# Fitting a nanobody to a bacterial DUF5615 protein

The starting design is a 117-residue nanobody (VHH) that lies against a bacterial DUF5615 domain-containing protein, using its CDR loops and part of its framework. All structures and outcomes here are computed predictions, and none has been measured.

Target sequence: MVPLSKVGPNPSDSQIWDFARKHDLVIVSKDADFSDRMIIKSPPPRVVHLRFGIRKATFHTLLARRWPQIESLLKTHKLVNVYADRLEAIG

Starting nanobody: QVQLQESGGGLVQAGGSLRLSCKASGITVSTLYMTWYRQAPGKERELVALITPGGSTDTVDSVKGRFTISRDNVQNTVYLEMNNLKPEDTAVYYCNAYDSSSYAFYWGQGTQVTVSS

The predicted pose of the binder on its target:
């Protein structure tokens, strides 16, 4: 995964999308714009939509614990929705 | 350029100890979520231990009390001290750095740990 800083300072959603598409990257974001685009688009890119509705303090630890499963799902799905209590894979 | 370089793996008898090291460059380990994952043959990669930027740690139940994650901010290095090793701990161990500001994940190459009975 490549840091978004390589896209430029304060990149727009479209700039992020185009960079990720060109480089066959996975976009990890809380922003519904990327997951909404992914509903009608084909990979690349693939999207991990972070849909946590729980406290920020546990958010990053939970993401790290689930990341191996998320990576596995991305091999066969274009979008993974990450909820506090479950994962949902689409496409 | 971010690099994570694992070392300290090897062959050890059950009940033995190893300490894995993950030396980082291009990032500062004290500002990131640093994690050890492992992957045994035929299994999915799993989290083993994590240390937060604030220094809090978390470990998976199967290694709790036997493995300890720590970091040395001066050496920019993260460690996994593994004691009372068991054959089921046999796996490739991966260091990972997670930058929460960009959701970027960086991986080391992995180091093999083999525990013989």
């Amino acid at each position: 995964m490549v840091p978004l800083s390589k896209v430029g300072p304060n990149p727009s959603d479209s700039q992020i999308w185009d960079f990720a598409r060109k480089h066959d990257l996975v976009i990890v974001s809380k922003d519904a714009d990327f997951s909404d685009r992914m509903i009608i688009k084909s990979p690349p890119p693939r999207v991990v939509h972070l849909r946590f509705g729980i406290r920020k303090a546990t958010f990053h630890t939970l993401l790290a614990r689930r990341w191996p499963q998320i990576e596995s799902l991305l091999k066969t799905h274009k979008l993974v929705n990450v909820y506090a209590d479950r994962l949902e894979a689409i496409g | 350029q971010v690099q994570l370089q694992e070392s300290g793996g090897g062959l050890v008898q059950a009940g033995g100890s190893l300490r894995l090291s993950c030396k980082a460059s291009g990032i500062t380990v004290s500002t990131l979520y640093m994690t050890w994952y492992r992957q045994a043959p035929g299994k999915e990669r799993e989290l083993v231990a994590l240390i937060t930027p604030g220094g809090s740690t978390d470990t998976v139940d199967s290694v709790k009390g036997r493995f300890t994650i720590s970091r040395d901010n001066v050496q920019n290095t993260v460690y996994l001290e593994m004691n009372n090793l068991k054959p089921e701990d046999t796996a490739v161990y991966y260091c990972n750095a997670y930058d929460s500001s960009s959701y970027a994940f960086y991986w080391g190459q992995g180091t093999q740990v083999t525990v013989s009975s």

Numbering runs sequentially along each chain, without an antibody scheme. The binder's Y33, Y98 and S100 gather around target H60. Its framework residues Y37, R45 and L47 cover the helical stretch holding target A64, R65 and P68, while CDR3 residues Y103 and F105 reach hydrophobic side chains nearby.

Each step mutates the baseline, the best design so far. Mutations always belong to the binder.

## 1. Y103->M

In CDR3, Y103 rests against target V28, L50 and F59. What is the predicted verdict on methionine here?

Unfavorable: weaker binding is expected, and the baseline stays. The variant cannot be placed with confidence, so its contacts are unknown. A flexible chain may fill this spot less well than a ring.

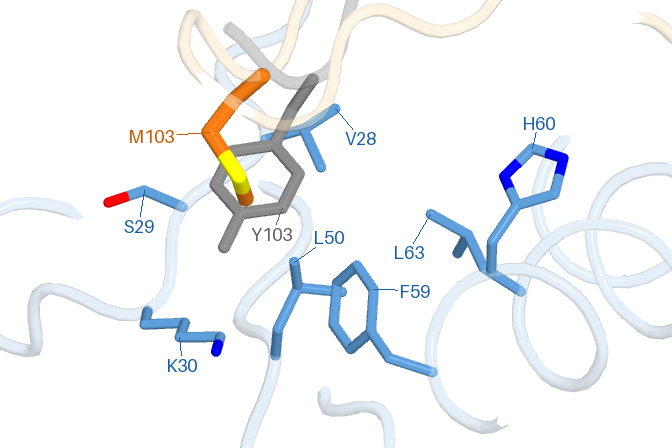
Y103->M near target V28, L50 and F59, with the old side chain gray, the new one orange and target residues blue. Here and below, any dashes link polar atoms that lie close in one sampled model; the text counts only contacts that most of the models share.

## 2. D58->E and A104->L

D58 in CDR2 forms a salt bridge with target R65, and A104 in CDR3 only grazes target M1. Does this pair hurt or help predicted binding?

It helps, and both mutations enter the baseline. The pose shifts: E58 keeps the bridge, L104 meets target F19 and L25, and binder V2 forms a backbone hydrogen bond with target L4. Binder Y98 and S100 lose contacts with target H60. Burying leucine in a hydrophobic patch is a plausible gain, though neither mutation is tested alone.

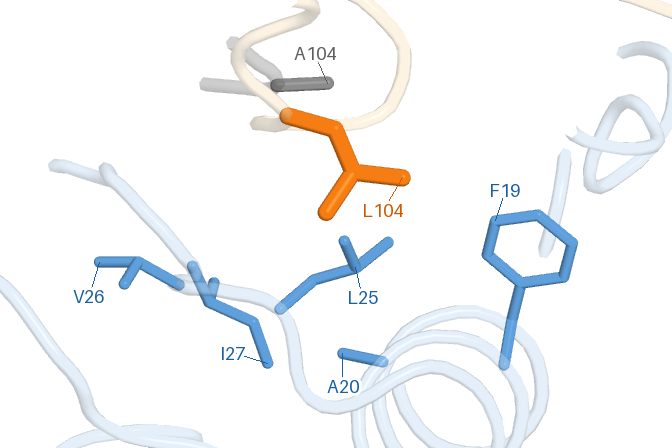
A104->L near target F19 and L25, with the old binder laid onto the new pose.

## 3. E58->K and Y103->V

E58 pairs with target R65. Y103 now touches target I16, S29 and F34, and its backbone hydrogen-bonds to that of V28. Would the binder be expected to bind better or worse?

Neither; it should be similar, so the baseline stands. K58 gives up the bridge and leans on target T61, while V103 keeps the tyrosine's partners. Binder T35 gains a hydrogen bond to target H60. The bridge and ring seem dispensable here, although gains could mask losses.

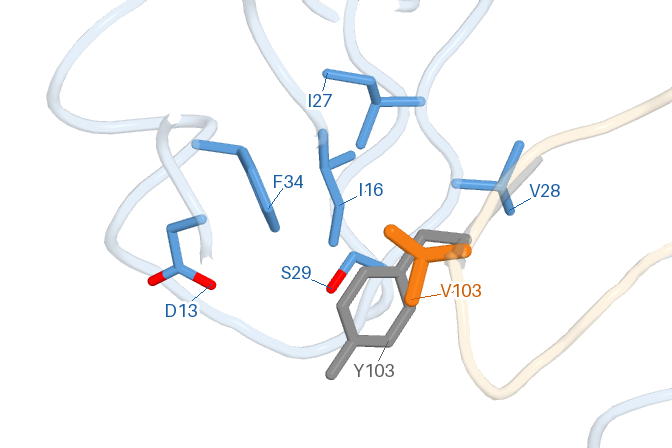
Y103->V among target I16, V28, S29 and F34.

## 4. G26->S and L104->I

G26 in CDR1 brushes target K6, and L104 lies against target F19 and L25. How is the computed favorability of binding affected?

It is essentially unaffected, and neither mutation is kept. S26 remains marginal, and I104 reaches the same two partners, as suits a hydrophobic residue of equal size.

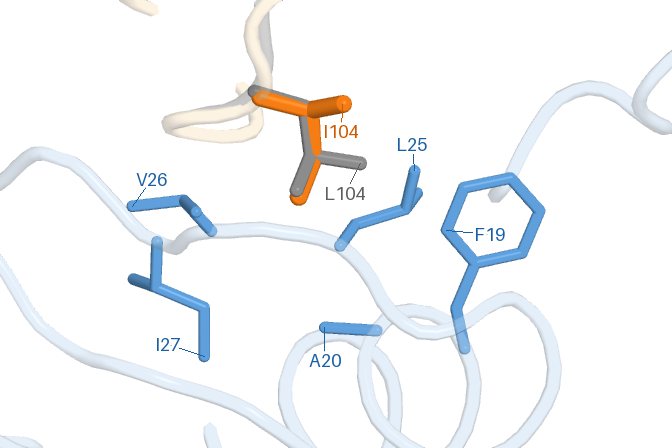
L104->I beside target F19 and L25.

## 5. Y33->N and F105->N

Y33 in CDR1 contacts target K56 and H60, while F105 in CDR3 covers target V28, L63 and W67. What does the prediction make of two asparagines?

Binding is predicted to be far weaker, with no reliable pose, and both are dropped. Small polar amides probably cannot replace the surface these rings bury, but their separate costs are unknown.

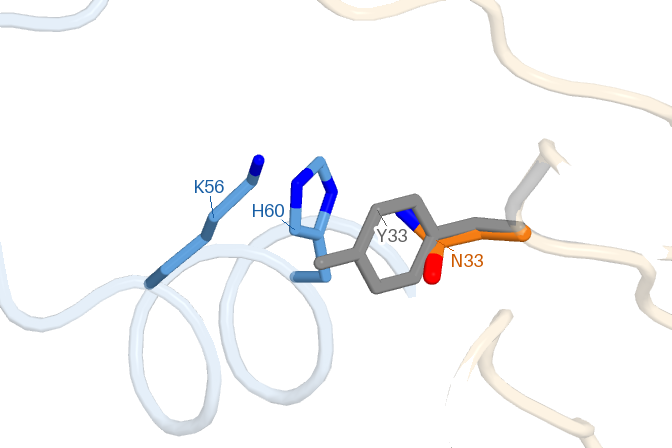
Y33->N near target K56 and H60, with the variant laid onto the earlier design's pose.

## 6. Y103->Q and Y106->H

Y103 sits among target I16, S29 and F34, and Y106, also in CDR3, touches target L4. Do these mutations hurt or help in the model?

They hurt, leaving the pose uncertain and the baseline unchanged. Both put more polar groups beside hydrophobic target residues, which may explain it, but either could be responsible.

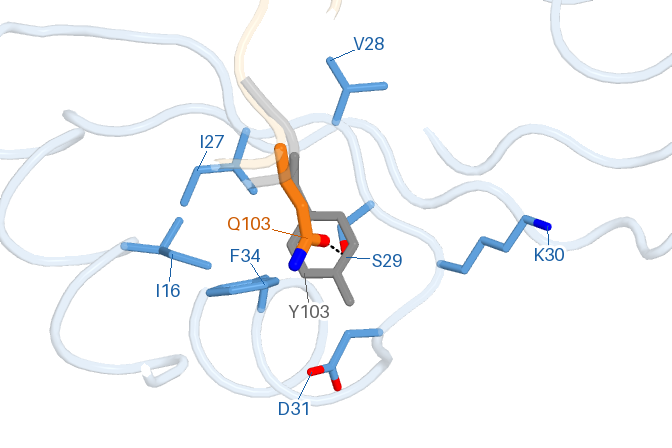
Y103->Q near target I16, S29 and F34.

## 7. E58->D and L104->I

E58 bridges to target R65, and L104 contacts target F19 and L25. Is better or worse binding predicted?

Worse, apparently, so the baseline holds. D58 and I104 retain those partners, so the contacts do not explain the drop. Isoleucine was tolerated in step 4, which casts suspicion on the shorter aspartate without isolating it.

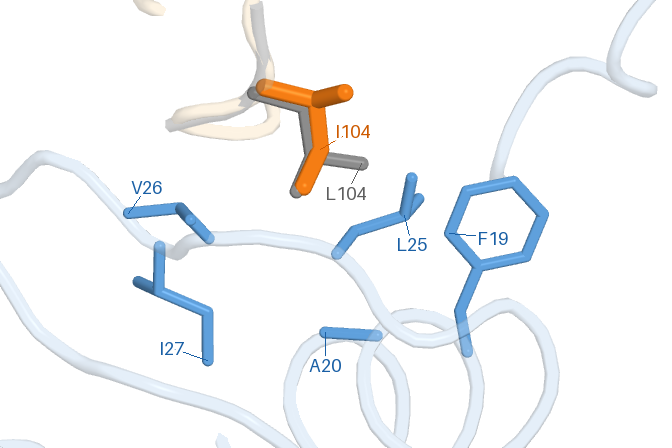
L104->I next to target F19 and L25.

## 8. S102->D

S102 in CDR3 skims target V7, P11 and I16. What happens to the predicted favorability of binding?

It goes up, and D102 joins the baseline. The aspartate forms a salt bridge with target K6, as does binder D99, while binder Q1 loses touch with target L4. The likely benefit is turning a barely used position into a charge partner for the lysine.

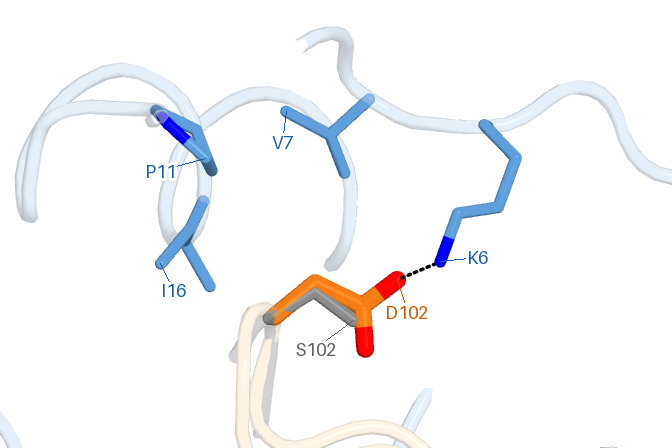
S102->D with target K6, V7, P11 and I16.

## 9. Y98->W and D99->R

In CDR3, Y98 hydrogen-bonds to the backbone of target V28 and rests on V28 and F59. D99 pairs with target K6. What is the modelled verdict?

Strongly unfavorable, and the pair is discarded. W98 adds contact with target H60 and L63 but lacks the hydrogen bond. R99 finds no lasting partner, and both bridges to target K6 vanish. Charge repulsion and the missing hydroxyl could each contribute.

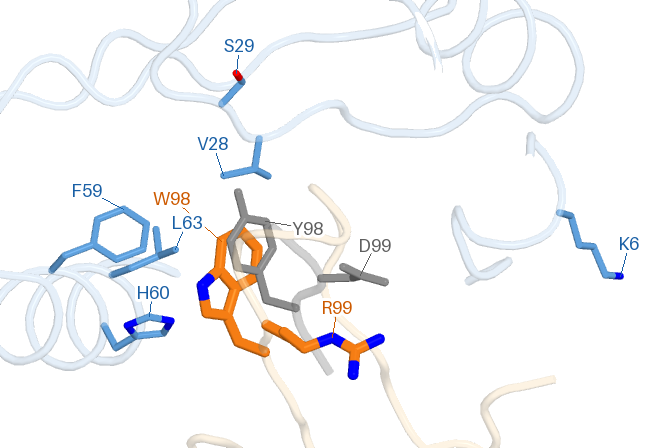
Y98->W and D99->R near target K6, V28, F59 and H60.

## 10. G26->Q and F105->L

G26 lies at the fringe of target K6, and F105 contacts target V28, L63 and W67. Should these mutations hurt or help binding?

They are predicted to help, and both are carried forward. Q26 stays peripheral. L105 touches target V26, V28 and W67 and makes a backbone hydrogen bond with V26, while binder L104 additionally reaches target I16 and I27. The smaller leucine may let CDR3 settle closer to the target strand, though a role for Q26 is not excluded.

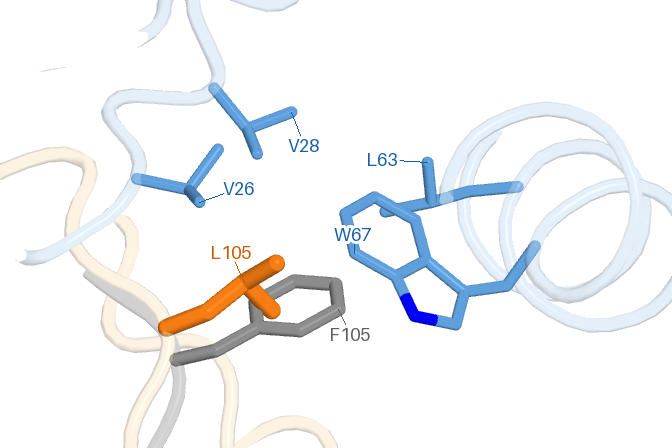
F105->L with target V26, V28, L63 and W67.

## 11. S56->T and Y103->F

S56 in CDR2 has no regular target partner. Y103 contacts target I16, S29 and F34 and bonds to V28 through its backbone. Would modelled binding be better or worse?

Neither, and the baseline remains. T56 is also unengaged, and F103 preserves the tyrosine's contacts, including the backbone bond, which needs no hydroxyl.

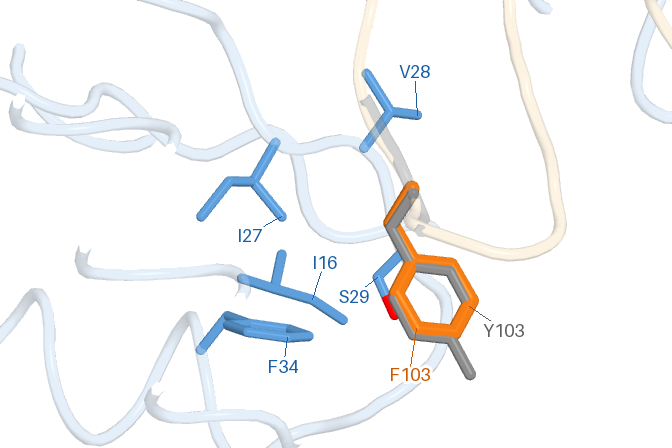
Y103->F among target I16, V28, S29 and F34.

## 12. Y103->F

Here the tyrosine beside target I16, S29 and F34 is changed alone. How does computed favorability respond?

It hardly moves, and Y103 stays. The contacts are again the same, so the hydroxyl appears to add little.

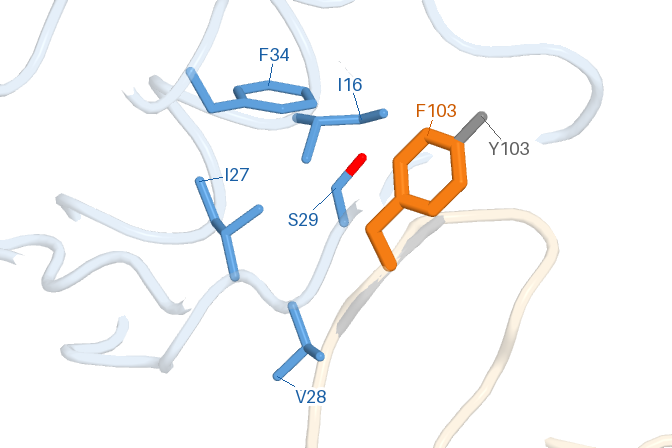
Y103->F near target I16, S29 and F34.

## 13. T52->S

T52 in CDR2 makes only glancing contact with target H60. What is the predicted verdict on removing its methyl group?

Unfavorable: weaker binding is expected, so threonine remains. S52 has no stable target contact. Binder T35 and L50 lose target H60, and binder Y33 loses target F59, despite new contacts for binder Y37 and Y98. The methyl may support its neighbors' arrangement around the histidine.

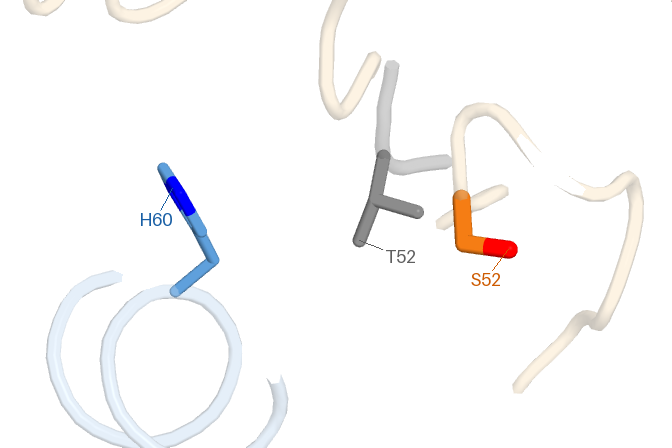
T52->S near target H60.

## 14. L50->F and L104->P

Binder L50 in CDR2 leans on target H60, and L104 nestles among target I16, F19, L25 and I27. Is the pair predicted to hurt or help?

It hurts badly and is rejected; no dependable pose emerges. Proline could distort the backbone between the hydrogen-bonding residues 103 and 105, and phenylalanine could crowd the histidine. The two effects cannot be separated.

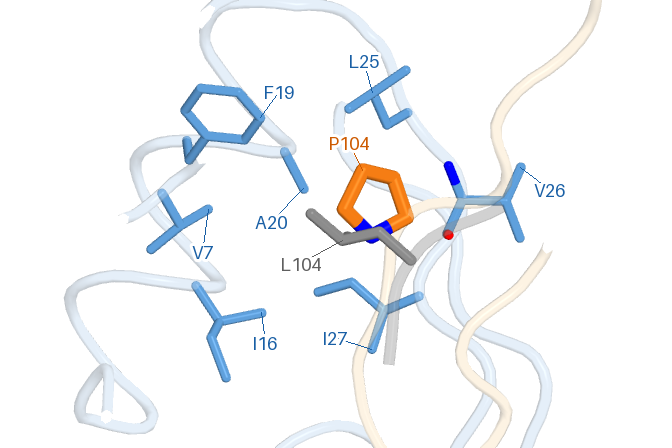
L104->P near target I16, F19, L25 and I27, with the variant laid onto the earlier design's pose.

## 15. Y98->V

Y98 lies against target V28 and F59 and hydrogen-bonds to the V28 backbone. Would valine be expected to bind better or worse?

Far worse, so tyrosine stays. The pose shifts, V98 touches only target H60, and binder D99 loses its bridge to target K6. Tyrosine's reach and hydroxyl probably anchor CDR3, and valine offers neither.

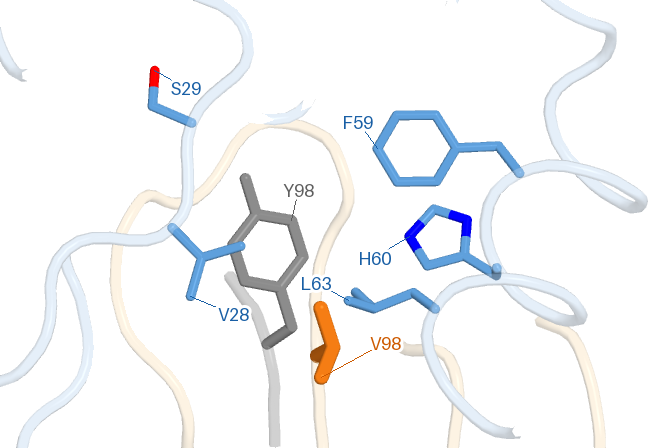
Y98->V near target V28, F59 and H60.

## 16. L32->N and T52->S

L32 in CDR1 makes no consistent target contact, and T52 just reaches target H60. How is predicted favorability affected?

It goes down, and the baseline is kept. Neither new residue engages the target steadily. Binder E44 gains a hydrogen bond to target S72, but the losses at target F59 and H60 repeat those of step 13, suggesting that S52 is enough to explain the decline.

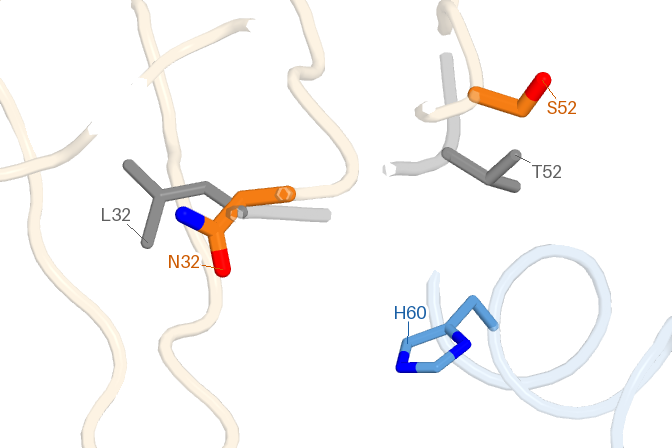
T52->S and L32->N, with target H60.

## 17. T31->I and Y103->F

T31 in CDR1 has no settled target partner, while Y103 adjoins target I16, S29 and F34. What is the computed verdict?

Indifferent: no real change is predicted, and neither is adopted. I31 remains unengaged and F103 again matches tyrosine. Binder V2 loses contact with target K6 at no evident cost.

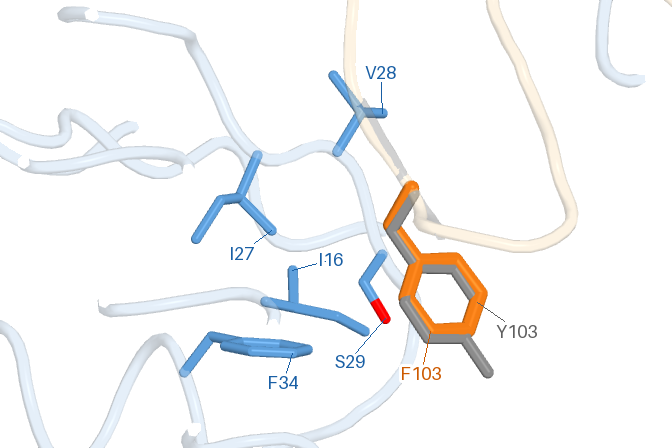
Y103->F beside target I16, S29 and F34.

## 18. T57->I

T57 in CDR2 forms no persistent contact with the target. Does isoleucine hurt or help predicted binding?

Neither, so T57 stays. I57 finds no partner either, and its added hydrophobic surface presumably has nothing to cover.

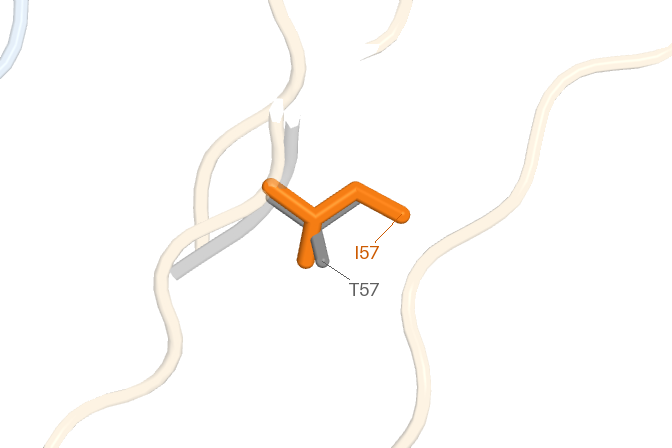
T57->I, with no target residue close enough to be drawn.

## 19. Y98->H and L104->W

Y98 engages target V28 and F59, and L104 contacts target I16, F19, L25 and I27. Is the modelled binding better or worse?

Worse, and the baseline is retained. H98 hydrogen-bonds to target H60 instead of the V28 backbone. W104 keeps target F19 and L25 and adds V7, but loses I16 and I27. Histidine may be too short and tryptophan too bulky, though neither is tested alone.

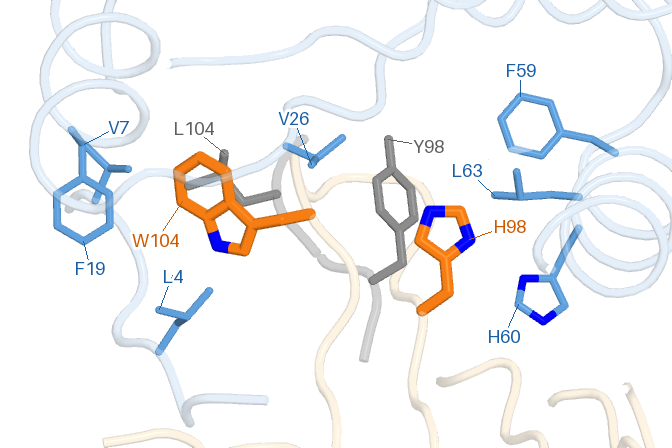
L104->W and Y98->H near target V7, F19, F59 and H60.

## What this target wants from a binder

The best design is the baseline set in step 10, carrying G26->Q, D58->E, S102->D, A104->L and F105->L. It is predicted to bind far better than the start, with a moderately confident interface.

Final nanobody: QVQLQESGGGLVQAGGSLRLSCKASQITVSTLYMTWYRQAPGKERELVALITPGGSTETVDSVKGRFTISRDNVQNTVYLEMNNLKPEDTAVYYCNAYDSSDYLLYWGQGTQVTVSS

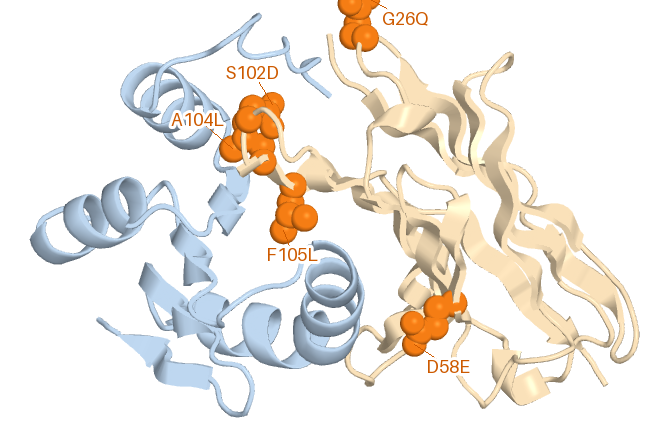
The final complex, with the target pale blue, the binder pale orange and side chains that differ from the start as orange spheres.

The predictions favor a CDR3 laid along the target strand, with binder residues 103 and 105 making backbone hydrogen bonds to target V28 and V26. Leucines suit binder positions 104 and 105, covering target I16, F19, L25 and I27, and V26, V28 and W67, respectively. Position 103 accepts tyrosine or phenylalanine, and apparently valine. Position 98 favors tyrosine, which reaches the target V28 backbone, and aspartates at 99 and 102 complement target K6.

Outside CDR3, the predictions favor keeping binder Y33, T35, L50 and T52 around target H60, with framework Y37, R45 and L47 along the target helix. Glutamate at 58 pairs with target R65, though that bridge may be optional. Binder positions 31, 56 and 57 seem to matter little.

They disfavor valine at 98, serine at 52 and, in the starting pose, methionine at 103. On the less certain evidence of paired mutations, they also argue against small polar replacements for the hydrophobic contacts, positive charge at 99, and proline or tryptophan at 104.